# A minibinder for a DUF1858 domain-containing protein from Bacteroidota

Target sequence: MEKLIITPKTKIYDLLQAYPQLEDVLIALAPPFKKLKNPVLRRTITKITTLNQAATIGGLNVEELVNTLRKEIGQESIGELSETETPYQTDRPAWFDEKKVVNSIDIRDMLHAGEQPVHEVLSAIKKLGNDEQLEVIAPFIPAPLLDKSLSLNYRHWLKKESNEKFVIYFRK

Starting binder: PELEDMSKEELEEEFERMAEEFARILRENRASYLIEDENGEIVEVNLAKFTEYTFSYLDRIEELLAQ

Backbone model:
Amino acid sequence: MEKLIITPKTKIYDLLQAYPQLEDVLIALAPPFKKLKNPVLRRTITKITTLNQAATIGGLNVEELVNTLRKEIGQESIGELSETETPYQTDRPAWFDEKKVVNSIDIRDMLHAGEQPVHEVLSAIKKLGNDEQLEVIAPFIPAPLLDKSLSLNYRHWLKKESNEKFVIYFRK
Amino acid sequence: PELEDMSKEELEEEFERMAEEFARILRENRASYLIEDENGEIVEVNLAKFTEYTFSYLDRIEELLAQ
Repeated sequence: MEKLIITPKTKIYDLLQAYPQLEDVLIALAPPFKKLKNPVLRRTITKITTLNQAATIGGLNVEELVNTLRKEIGQESIGELSETETPYQTDRPAWFDEKKVVNSIDIRDMLHAGEQPVHEVLSAIKKLGNDEQLEVIAPFIPAPLLDKSLSLNYRHWLKKESNEKFVIYFRK
Repeated sequence: PELEDMSKEELEEEFERMAEEFARILRENRASYLIEDENGEIVEVNLAKFTEYTFSYLDRIEELLAQ
């Protein structure tokens, strides 16, 4: 038996294969998770859906979701471990300087205009000078943007302002 | 065609088709999604609202299958 360490990147299918008892725990946390009882959705959607996406779908904080699930199976749920397992930088980094923020893109406005925000944001990061920073305001965690920026060796700081407002600072 | 006009076999196929489509969309991990609101207008929404929209469609199919 392989031990699965539960993280925000854990797929729901793999989670439930390793820990079937967590199905009812998930269903109790938010109404959309009742669909886990449907075998078609189970074999299709859950193979793709991470706990990070599930938290968004259920209106939950992903760190609290992960820690709840860890507690149910006896994985230690301590804040420092939870913080070290988050995929994105959420602590204020040493490089951040509010005086060096040279541009701000509100992705919420772009959604109203029908534009594709990932392309515009990455272009803006590429145009940054040394030590310059870009502010991005988003209605939810822009995981594709963050993942792509990491693959390009860009730095970021993700701040949650509210359930529907996130501020991300990018640097080369 | 309307869901109400579909046979039970067609409804089962439509359910699976939509489930596969939703999985494909989840793999793309988009910043926003398009839905048709109650007035027939196309609006952009987040993943949570898109999921509500998709699950309502699937619920309707399940209701028809149960008849």

All structures and binding effects described here come from computation, not from measurement.

## Around the binder's first helix

Q: Binder Glu20 and Ala23 both rest against target Thr44. What does Glu20Asn + Ala23Gln do?

A: Predicted affinity decreases. Gln23 hydrogen-bonds to the backbone of target Thr44 and contacts Thr44 and Ile48, while Asn20 only grazes Thr44. Burying a polar amide may cost more than its hydrogen bond repays.

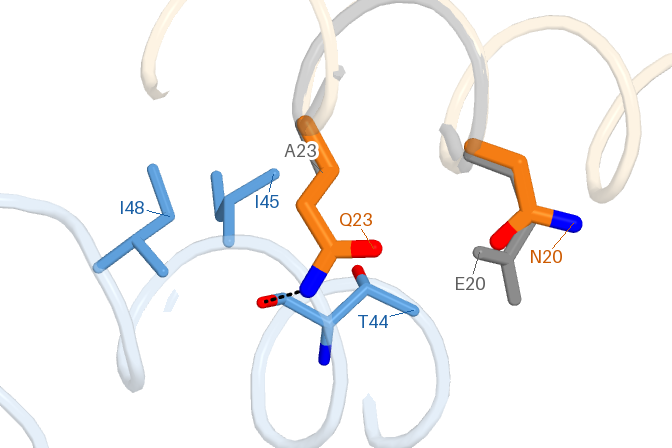
Ala23Gln + Glu20Asn near target Thr44, Ile45 and Ile48, with old side chains gray, new ones orange and target residues blue. Here and below, any dashes link polar atoms that lie close in one sampled model; a bond that most other predictions lack is treated as absent in the text.

Q: Binder Arg27 lies on target Ile48, strand residue Glu44 brushes target Leu111, and Leu47 in helix 2 covers target Gln53, Thr56 and Ile57. How does Arg27Lys + Glu44Met + Leu47Tyr fare?

A: It is predicted to weaken binding. Met44 reaches target Phe140, Pro142 and Pro144, and binder Arg30 and Ser32 gain contacts nearby. But Lys27 hardly meets target Ile48, and Tyr47, though hydrogen-bonded to target Gln53, leaves Ile57. The original hydrophobic contacts may matter more than the new ones.

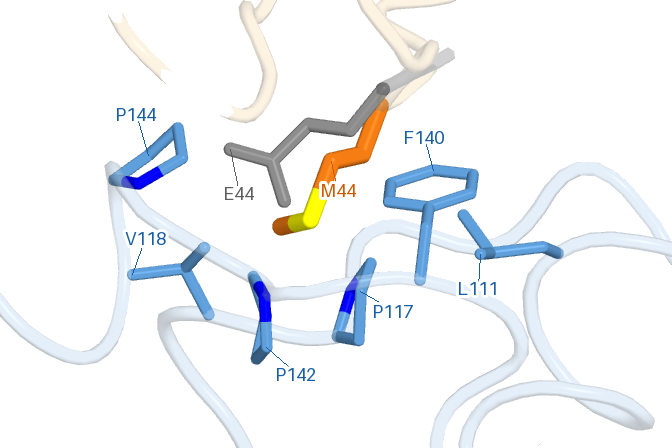
Glu44Met with target Leu111, Phe140, Pro142 and Pro144.

Q: Binder Glu16 touches target Val40 and forms a salt bridge with Arg43, while binder Phe22 sits on target Ile45. What about Glu16Asp + Phe22Ala?

A: The pair is computed to be unfavorable. Asp16 scarcely reaches either partner, and Ala22 still meets target Ile45 with a much smaller side chain. Either shortening could be responsible.

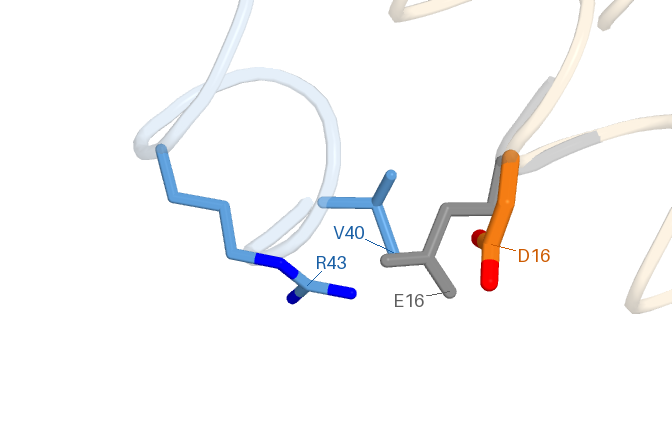
Glu16Asp beside target Val40 and Arg43.

Q: Binder Pro1 has no lasting target contact, Arg27 lies on target Ile48, and loop residue Asn46 skims target Phe140. What follows from Pro1Gln + Arg27Lys + Asn46Gly?

A: Predicted affinity increases, and this variant becomes the working design. The binder shifts on the target, with Lys27 against Ile48 and neither Gln1 nor Gly46 in steady contact. Glycine might let the loop settle more comfortably, but no mutation can be credited alone.

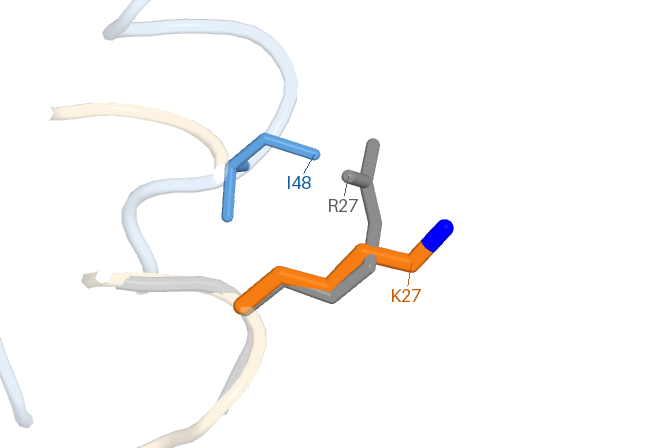
Arg27Lys next to target Ile48.

Q: Binder Phe15 spans target Asn38, Val40 and Leu41, Glu16 meets target Val40 and Arg43, and Glu20 now just brushes target Thr44. How does Phe15Ile + Glu16Leu + Glu20Arg compare?

A: This is expected to hurt. Ile15 and Leu16 keep only target Val40, and Arg20 finds no stable partner. Losing the ring's broad coverage and the salt bridge probably outweighs a new contact between binder Glu44 and target Phe140.

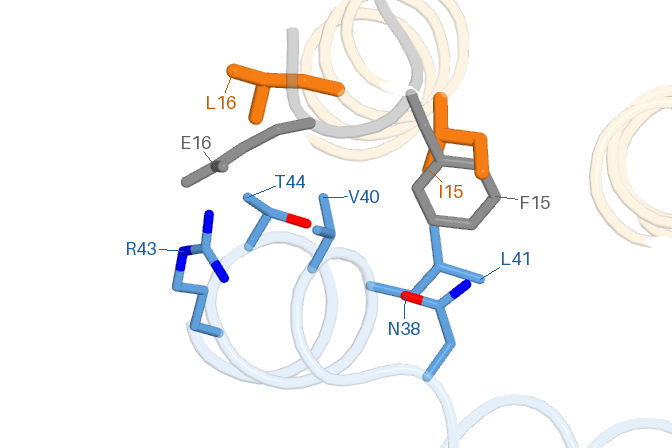
Phe15Ile + Glu16Leu near target Asn38, Val40, Leu41 and Arg43.

## Around the binder's second helix

Q: Binder Ala48 lightly touches target Thr56 and Ile57, as Glu20 does target Thr44. What does Glu20Ser + Ala48Asn bring?

A: Predicted affinity decreases sharply. Ser20 loses steady contact, and Asn48 only skims target Thr56, Ile57 and Glu164. Such small changes explain little, though position 48 may lack room for more than a methyl group.

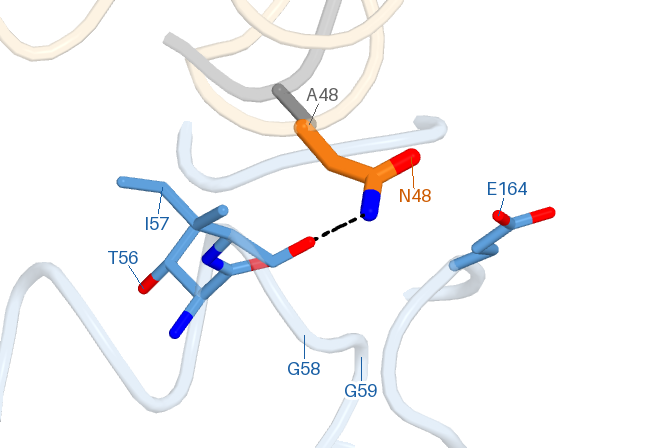
Ala48Asn near target Thr56, Ile57 and Glu164.

Q: Binder Glu62 forms a salt bridge with target Lys35 and a hydrogen bond with Asn38. With binder Ala48 still at the edge of target Thr56 and Ile57, what does Ala48Val + Glu62Asp do?

A: It is computed to be strongly unfavorable. Val48 presses on target Thr56 and binder Ala19 gains target Thr44, but Asp62 loses both polar bonds. Aspartate keeps the charge yet apparently lacks the reach, and valine may add crowding.

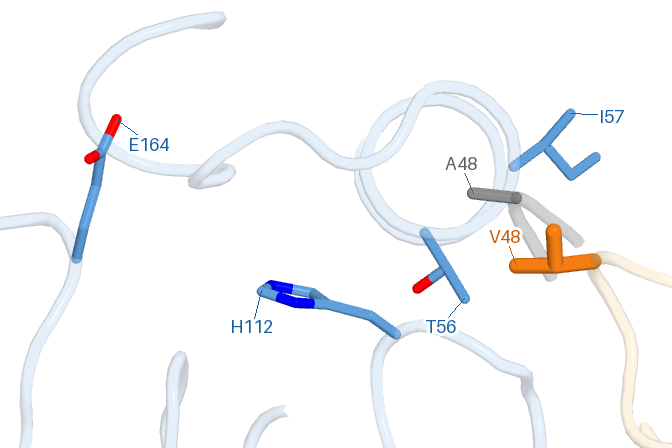
Ala48Val with target Thr56, Ile57, His112 and Glu164.

Q: Neither binder Gly46 nor Glu52 touches the target consistently. What happens with Gly46Asn + Glu52Lys?

A: The variant is predicted to weaken binding. Neither new residue makes steady contact, though binder Ala23 settles on target Thr44. The contacts leave this unexplained; a loop preference for glycine and the charge reversal are both candidates.

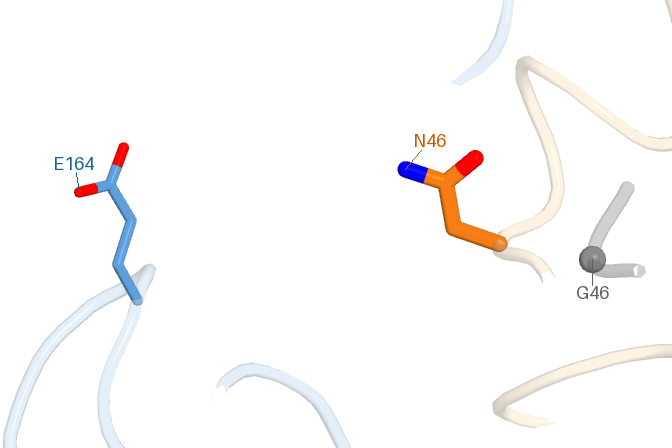
Gly46Asn near target Glu164.

Q: Binder Phe22 rests on target Ile45, and Thr51 on target Ile57. Where does Phe22Met + Thr51Ala lead?

A: Predicted affinity is about unchanged, and the working design stays. Both contacts survive, suggesting that methionine can stand in for the ring. The binder shifts, bringing its Glu44 to target Pro144 while its Glu16 leaves target Val40 and its Glu62 loses the salt bridge to target Lys35.

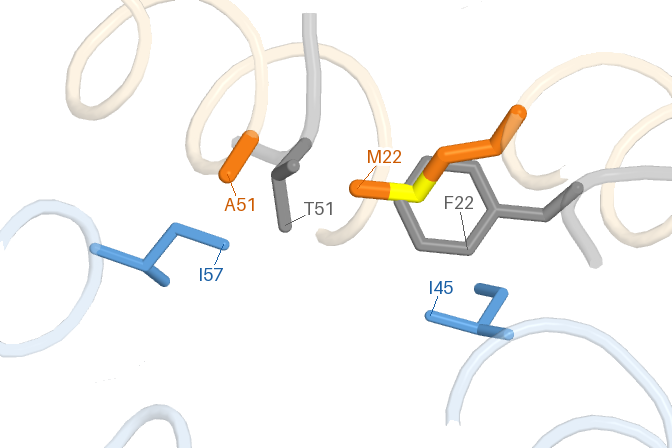
Phe22Met + Thr51Ala against target Ile45 and Ile57.

## The helix faces and their adjoining loops

Q: The backbone of binder Leu26 hydrogen-bonds to target Gln53, Glu44 has no regular partner, and Ala48 borders target Thr56 and Ile57. What about Leu26Ser + Glu44Leu + Ala48Met?

A: This is expected to hurt badly. The complex cannot be modelled reliably, so new contacts are unknown. Leucine may support the backbone that meets target Gln53, and methionine may be too large at 48.

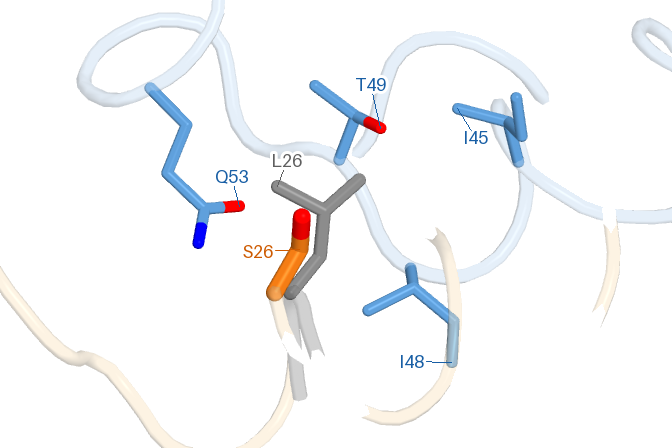
Leu26Ser laid onto the working design's pose, near target Ile45, Ile48, Thr49 and Gln53.

Q: Binder Phe55 lies on target Pro32 and Lys35, Leu58 on target Leu41, and Glu16 against target Val40 and Arg43. How does Glu16Asp + Phe55Met + Leu58Glu fare?

A: Predicted affinity decreases steeply, and the binder's placement becomes uncertain. A carboxylate facing a leucine is a likely liability, though the lost ring and shorter acid could contribute.

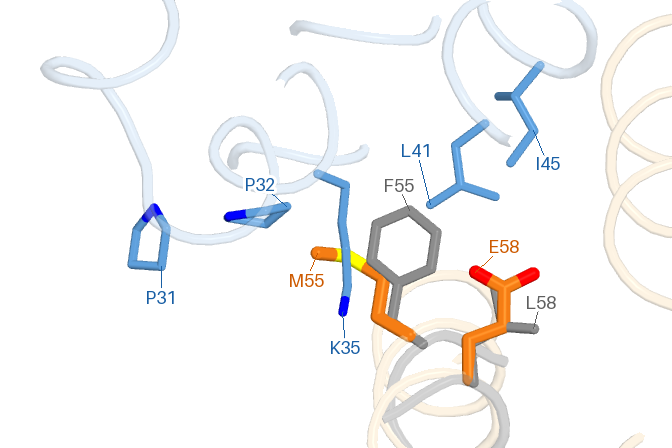
Phe55Met + Leu58Glu laid onto the working design's pose, near target Pro32, Lys35 and Leu41.

Q: Binder loop residue Asn29 hydrogen-bonds to target Gln53, while Glu44 has no fixed partner. What does Asn29Leu + Glu44Ser do?

A: It is predicted to weaken binding greatly. The binder moves, leaving Leu29 brushing target Pro144 and Ser44 hydrogen-bonded to the backbone of target Leu111. Leucine's side chain cannot replace the amide's bond, which may have helped locate the binder.

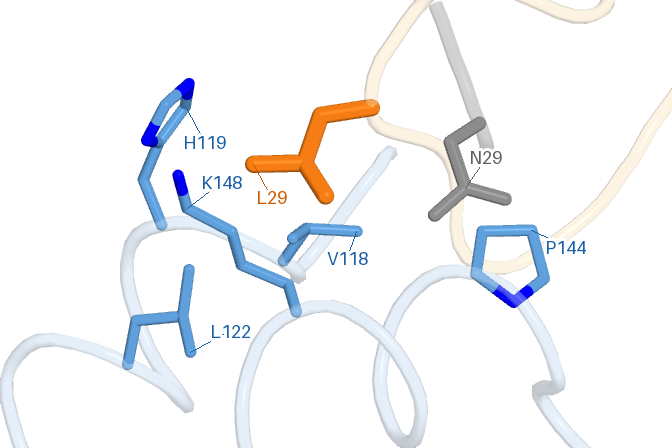
Asn29Leu near target Val118, His119, Leu122 and Pro144.

Q: Binder Phe22 and Leu58 contact target Ile45 and Leu41, respectively, and Asp59 forms a salt bridge with target Lys35. What comes of Phe22Asp + Leu58Lys + Asp59Glu?

A: The combination is computed to be highly unfavorable, with no dependable binding geometry. Charges against these hydrophobic residues would probably shed water without compensation. Both charges tried at 58 accompany large losses, although never alone.

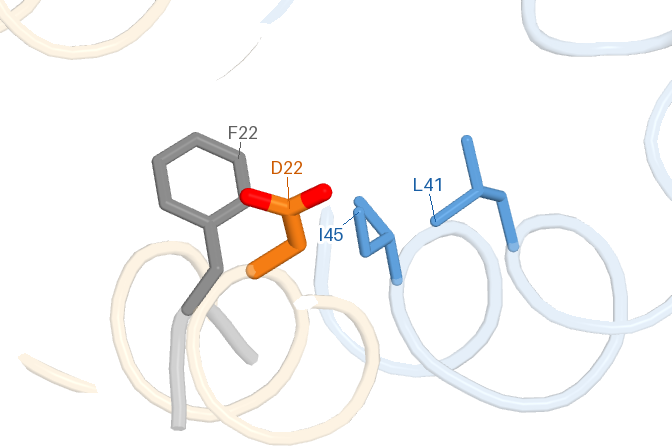
Phe22Asp laid onto the working design's pose, beside target Leu41 and Ile45.

Q: Binder Ile25 in helix 1 and Ala31 in the following loop make no lasting target contact. What is the effect of Ile25Leu + Ala31Gln?

A: It is predicted to strengthen binding, and both mutations join the working design. Neither new residue touches the target steadily, so the effect is presumably indirect. Leucine generally suits a helix better than isoleucine, but the two contributions cannot be separated.

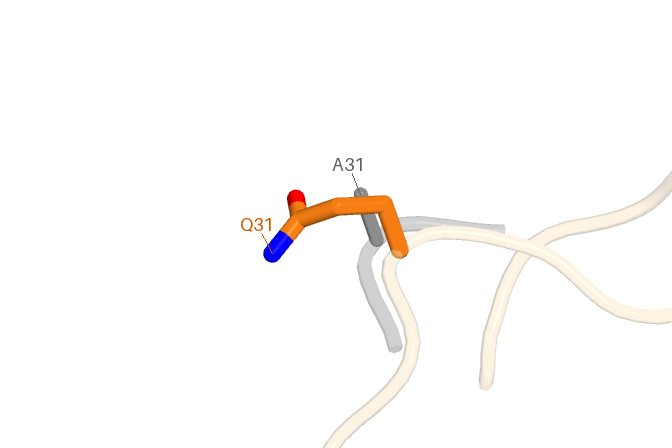
Ala31Gln, with no target residue close enough to be drawn.

## The target's Thr44–Ile57 surface and Lys35

Q: Binder Ala23 skims target Thr44, Ile45 and Ile48, and Lys27 rests on that Ile48. Binder Leu47 covers target Gln53, Thr56 and Ile57, its backbone now hydrogen-bonded to Glu164. What about Ala23Arg + Lys27Trp + Leu47Phe?

A: Predicted affinity decreases dramatically, and no trustworthy complex emerges. Every replacement is bulkier, so crowding is plausible. Tyrosine at 47 also belonged to a less favored variant.

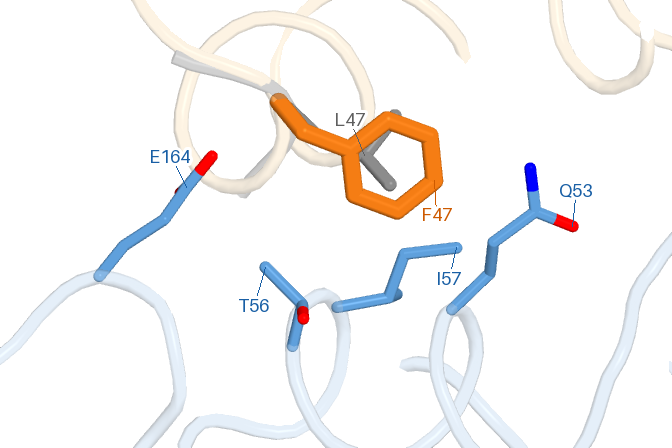
Leu47Phe laid onto the working design's pose, near target Gln53, Thr56, Ile57 and Glu164.

Q: Binder Ala23 borders target Thr44, Ile45 and Ile48, while the backbones of binder Leu26 and Ala48 hydrogen-bond to target Gln53 and Glu164, respectively. How does Ala23Phe + Leu26Tyr + Ala48Tyr compare?

A: It is expected to hurt severely, and the binder's position is unresolved. Backbone hydrogen bonds need close approach, which these rings may prevent.

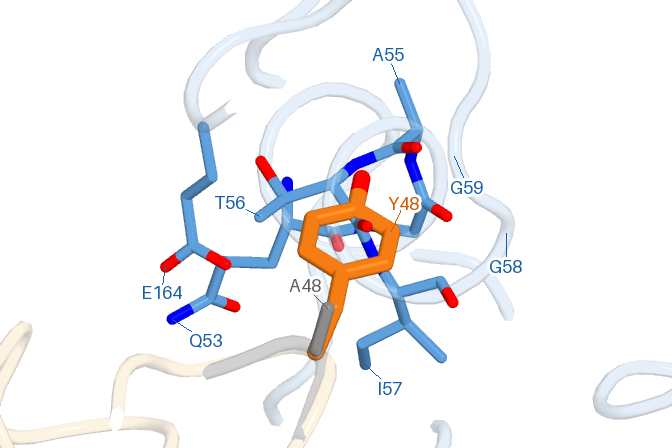
Ala48Tyr laid onto the working design's pose, near target Gln53, Thr56, Ile57 and Glu164.

Q: Binder Ala19 lightly touches target Val40, Leu41, Thr44 and Ile45. Binder Asp59 and Glu62 both pair with target Lys35, and Glu62 also bonds to Asn38. What does Ala19Arg + Asp59Glu + Glu62Leu do?

A: It is computed to be very unfavorable. Arg19 meets target Thr44, Glu59 keeps its salt bridge, and Leu62 trades its polar bonds for contact with target Val40 and Leu41. As the binder shifts, its Phe15 leaves target Asn38 and Val40, and its Leu26 loses the hydrogen bond to target Gln53. New loop contacts with target Pro144 and Asp147 apparently cannot compensate.

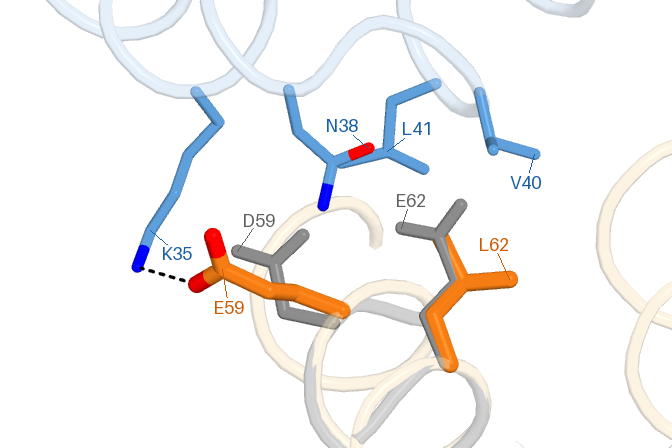
Glu62Leu + Asp59Glu near target Lys35, Asn38, Val40 and Leu41.

Q: Binder Phe22 sits on target Ile45, and Asp59 pairs with target Lys35. What follows from Phe22Val + Asp59Met?

A: A large decrease in affinity is predicted, with no convincing placement of the binder. Methionine cannot form the salt bridge, and valine, being short and poorly suited to helices, may not replace the ring.

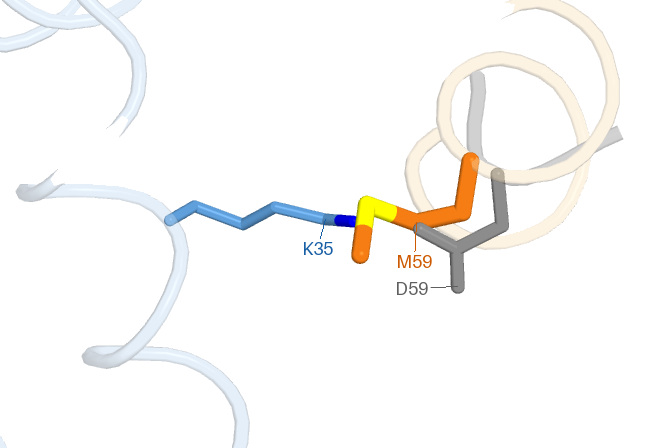
Asp59Met laid onto the working design's pose, beside target Lys35.

Q: Binder Lys27 contacts target Ile48, Thr51 contacts target Ile57, and Glu62 bonds to target Lys35 and Asn38. How does Lys27Trp + Thr51Gln + Glu62Thr fare?

A: It is predicted to weaken binding substantially, and the modelled arrangement is unreliable. Threonine at 62 lacks glutamate's charge and reach, while the larger residues at 27 and 51 may crowd the target's isoleucines.

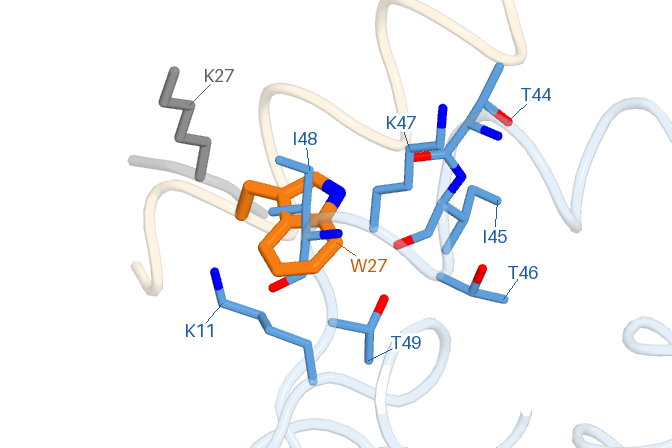
Lys27Trp laid onto the working design's pose, near target Thr44, Ile45, Lys47 and Ile48.

## What the target wants

The best design carries Pro1Gln + Ile25Leu + Arg27Lys + Ala31Gln + Asn46Gly. Its interface is confidently modelled, and its predicted binding is far stronger than that of the starting binder.

Final sequence: QELEDMSKEELEEEFERMAEEFARLLKENRQSYLIEDENGEIVEVGLAKFTEYTFSYLDRIEELLAQ

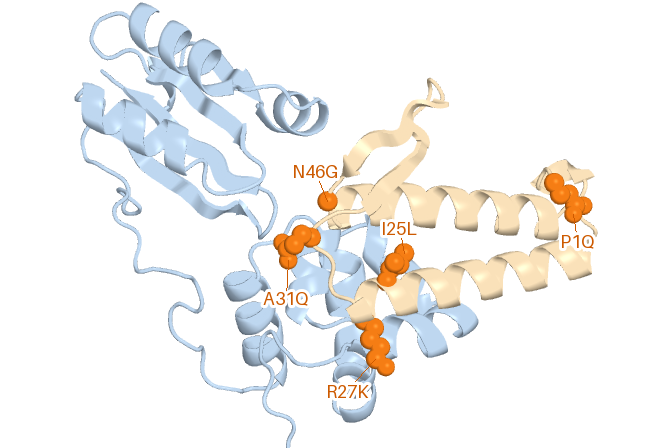
The whole final complex, with the target pale blue, the binder pale orange and the side chains that differ from the start as orange spheres.

Because mutations came in groups, individual preferences remain inferences. The predictions favor large hydrophobic binder residues along the target's nonpolar surface: Phe15 on Val40 and Leu41, Phe22 (or possibly methionine) on Ile45, Leu47 on Thr56 and Ile57, Phe55 on Pro32 and Lys35, and Leu58 on Leu41. Binder Glu16 and Lys27 suit target Val40 and Ile48, probably through their aliphatic stems.

They also favor keeping the polar anchors: binder Asp59 and Glu62 at target Lys35, with Glu62 reaching Asn38; binder Asn29 and the Leu26 backbone at target Gln53; and the backbone of binder residues 47 and 48 at target Glu164. Small side chains appear to suit binder positions 19, 23, 48 and 51.

The predictions argue against bulk at those small positions, charges at 22 or 58, rings at 27 or 47, and shortened acids at 16 or 62. New contacts around target Phe140 and Pro144 bring no evident benefit. The favored variants instead preserve the main interface and mostly alter residues outside it.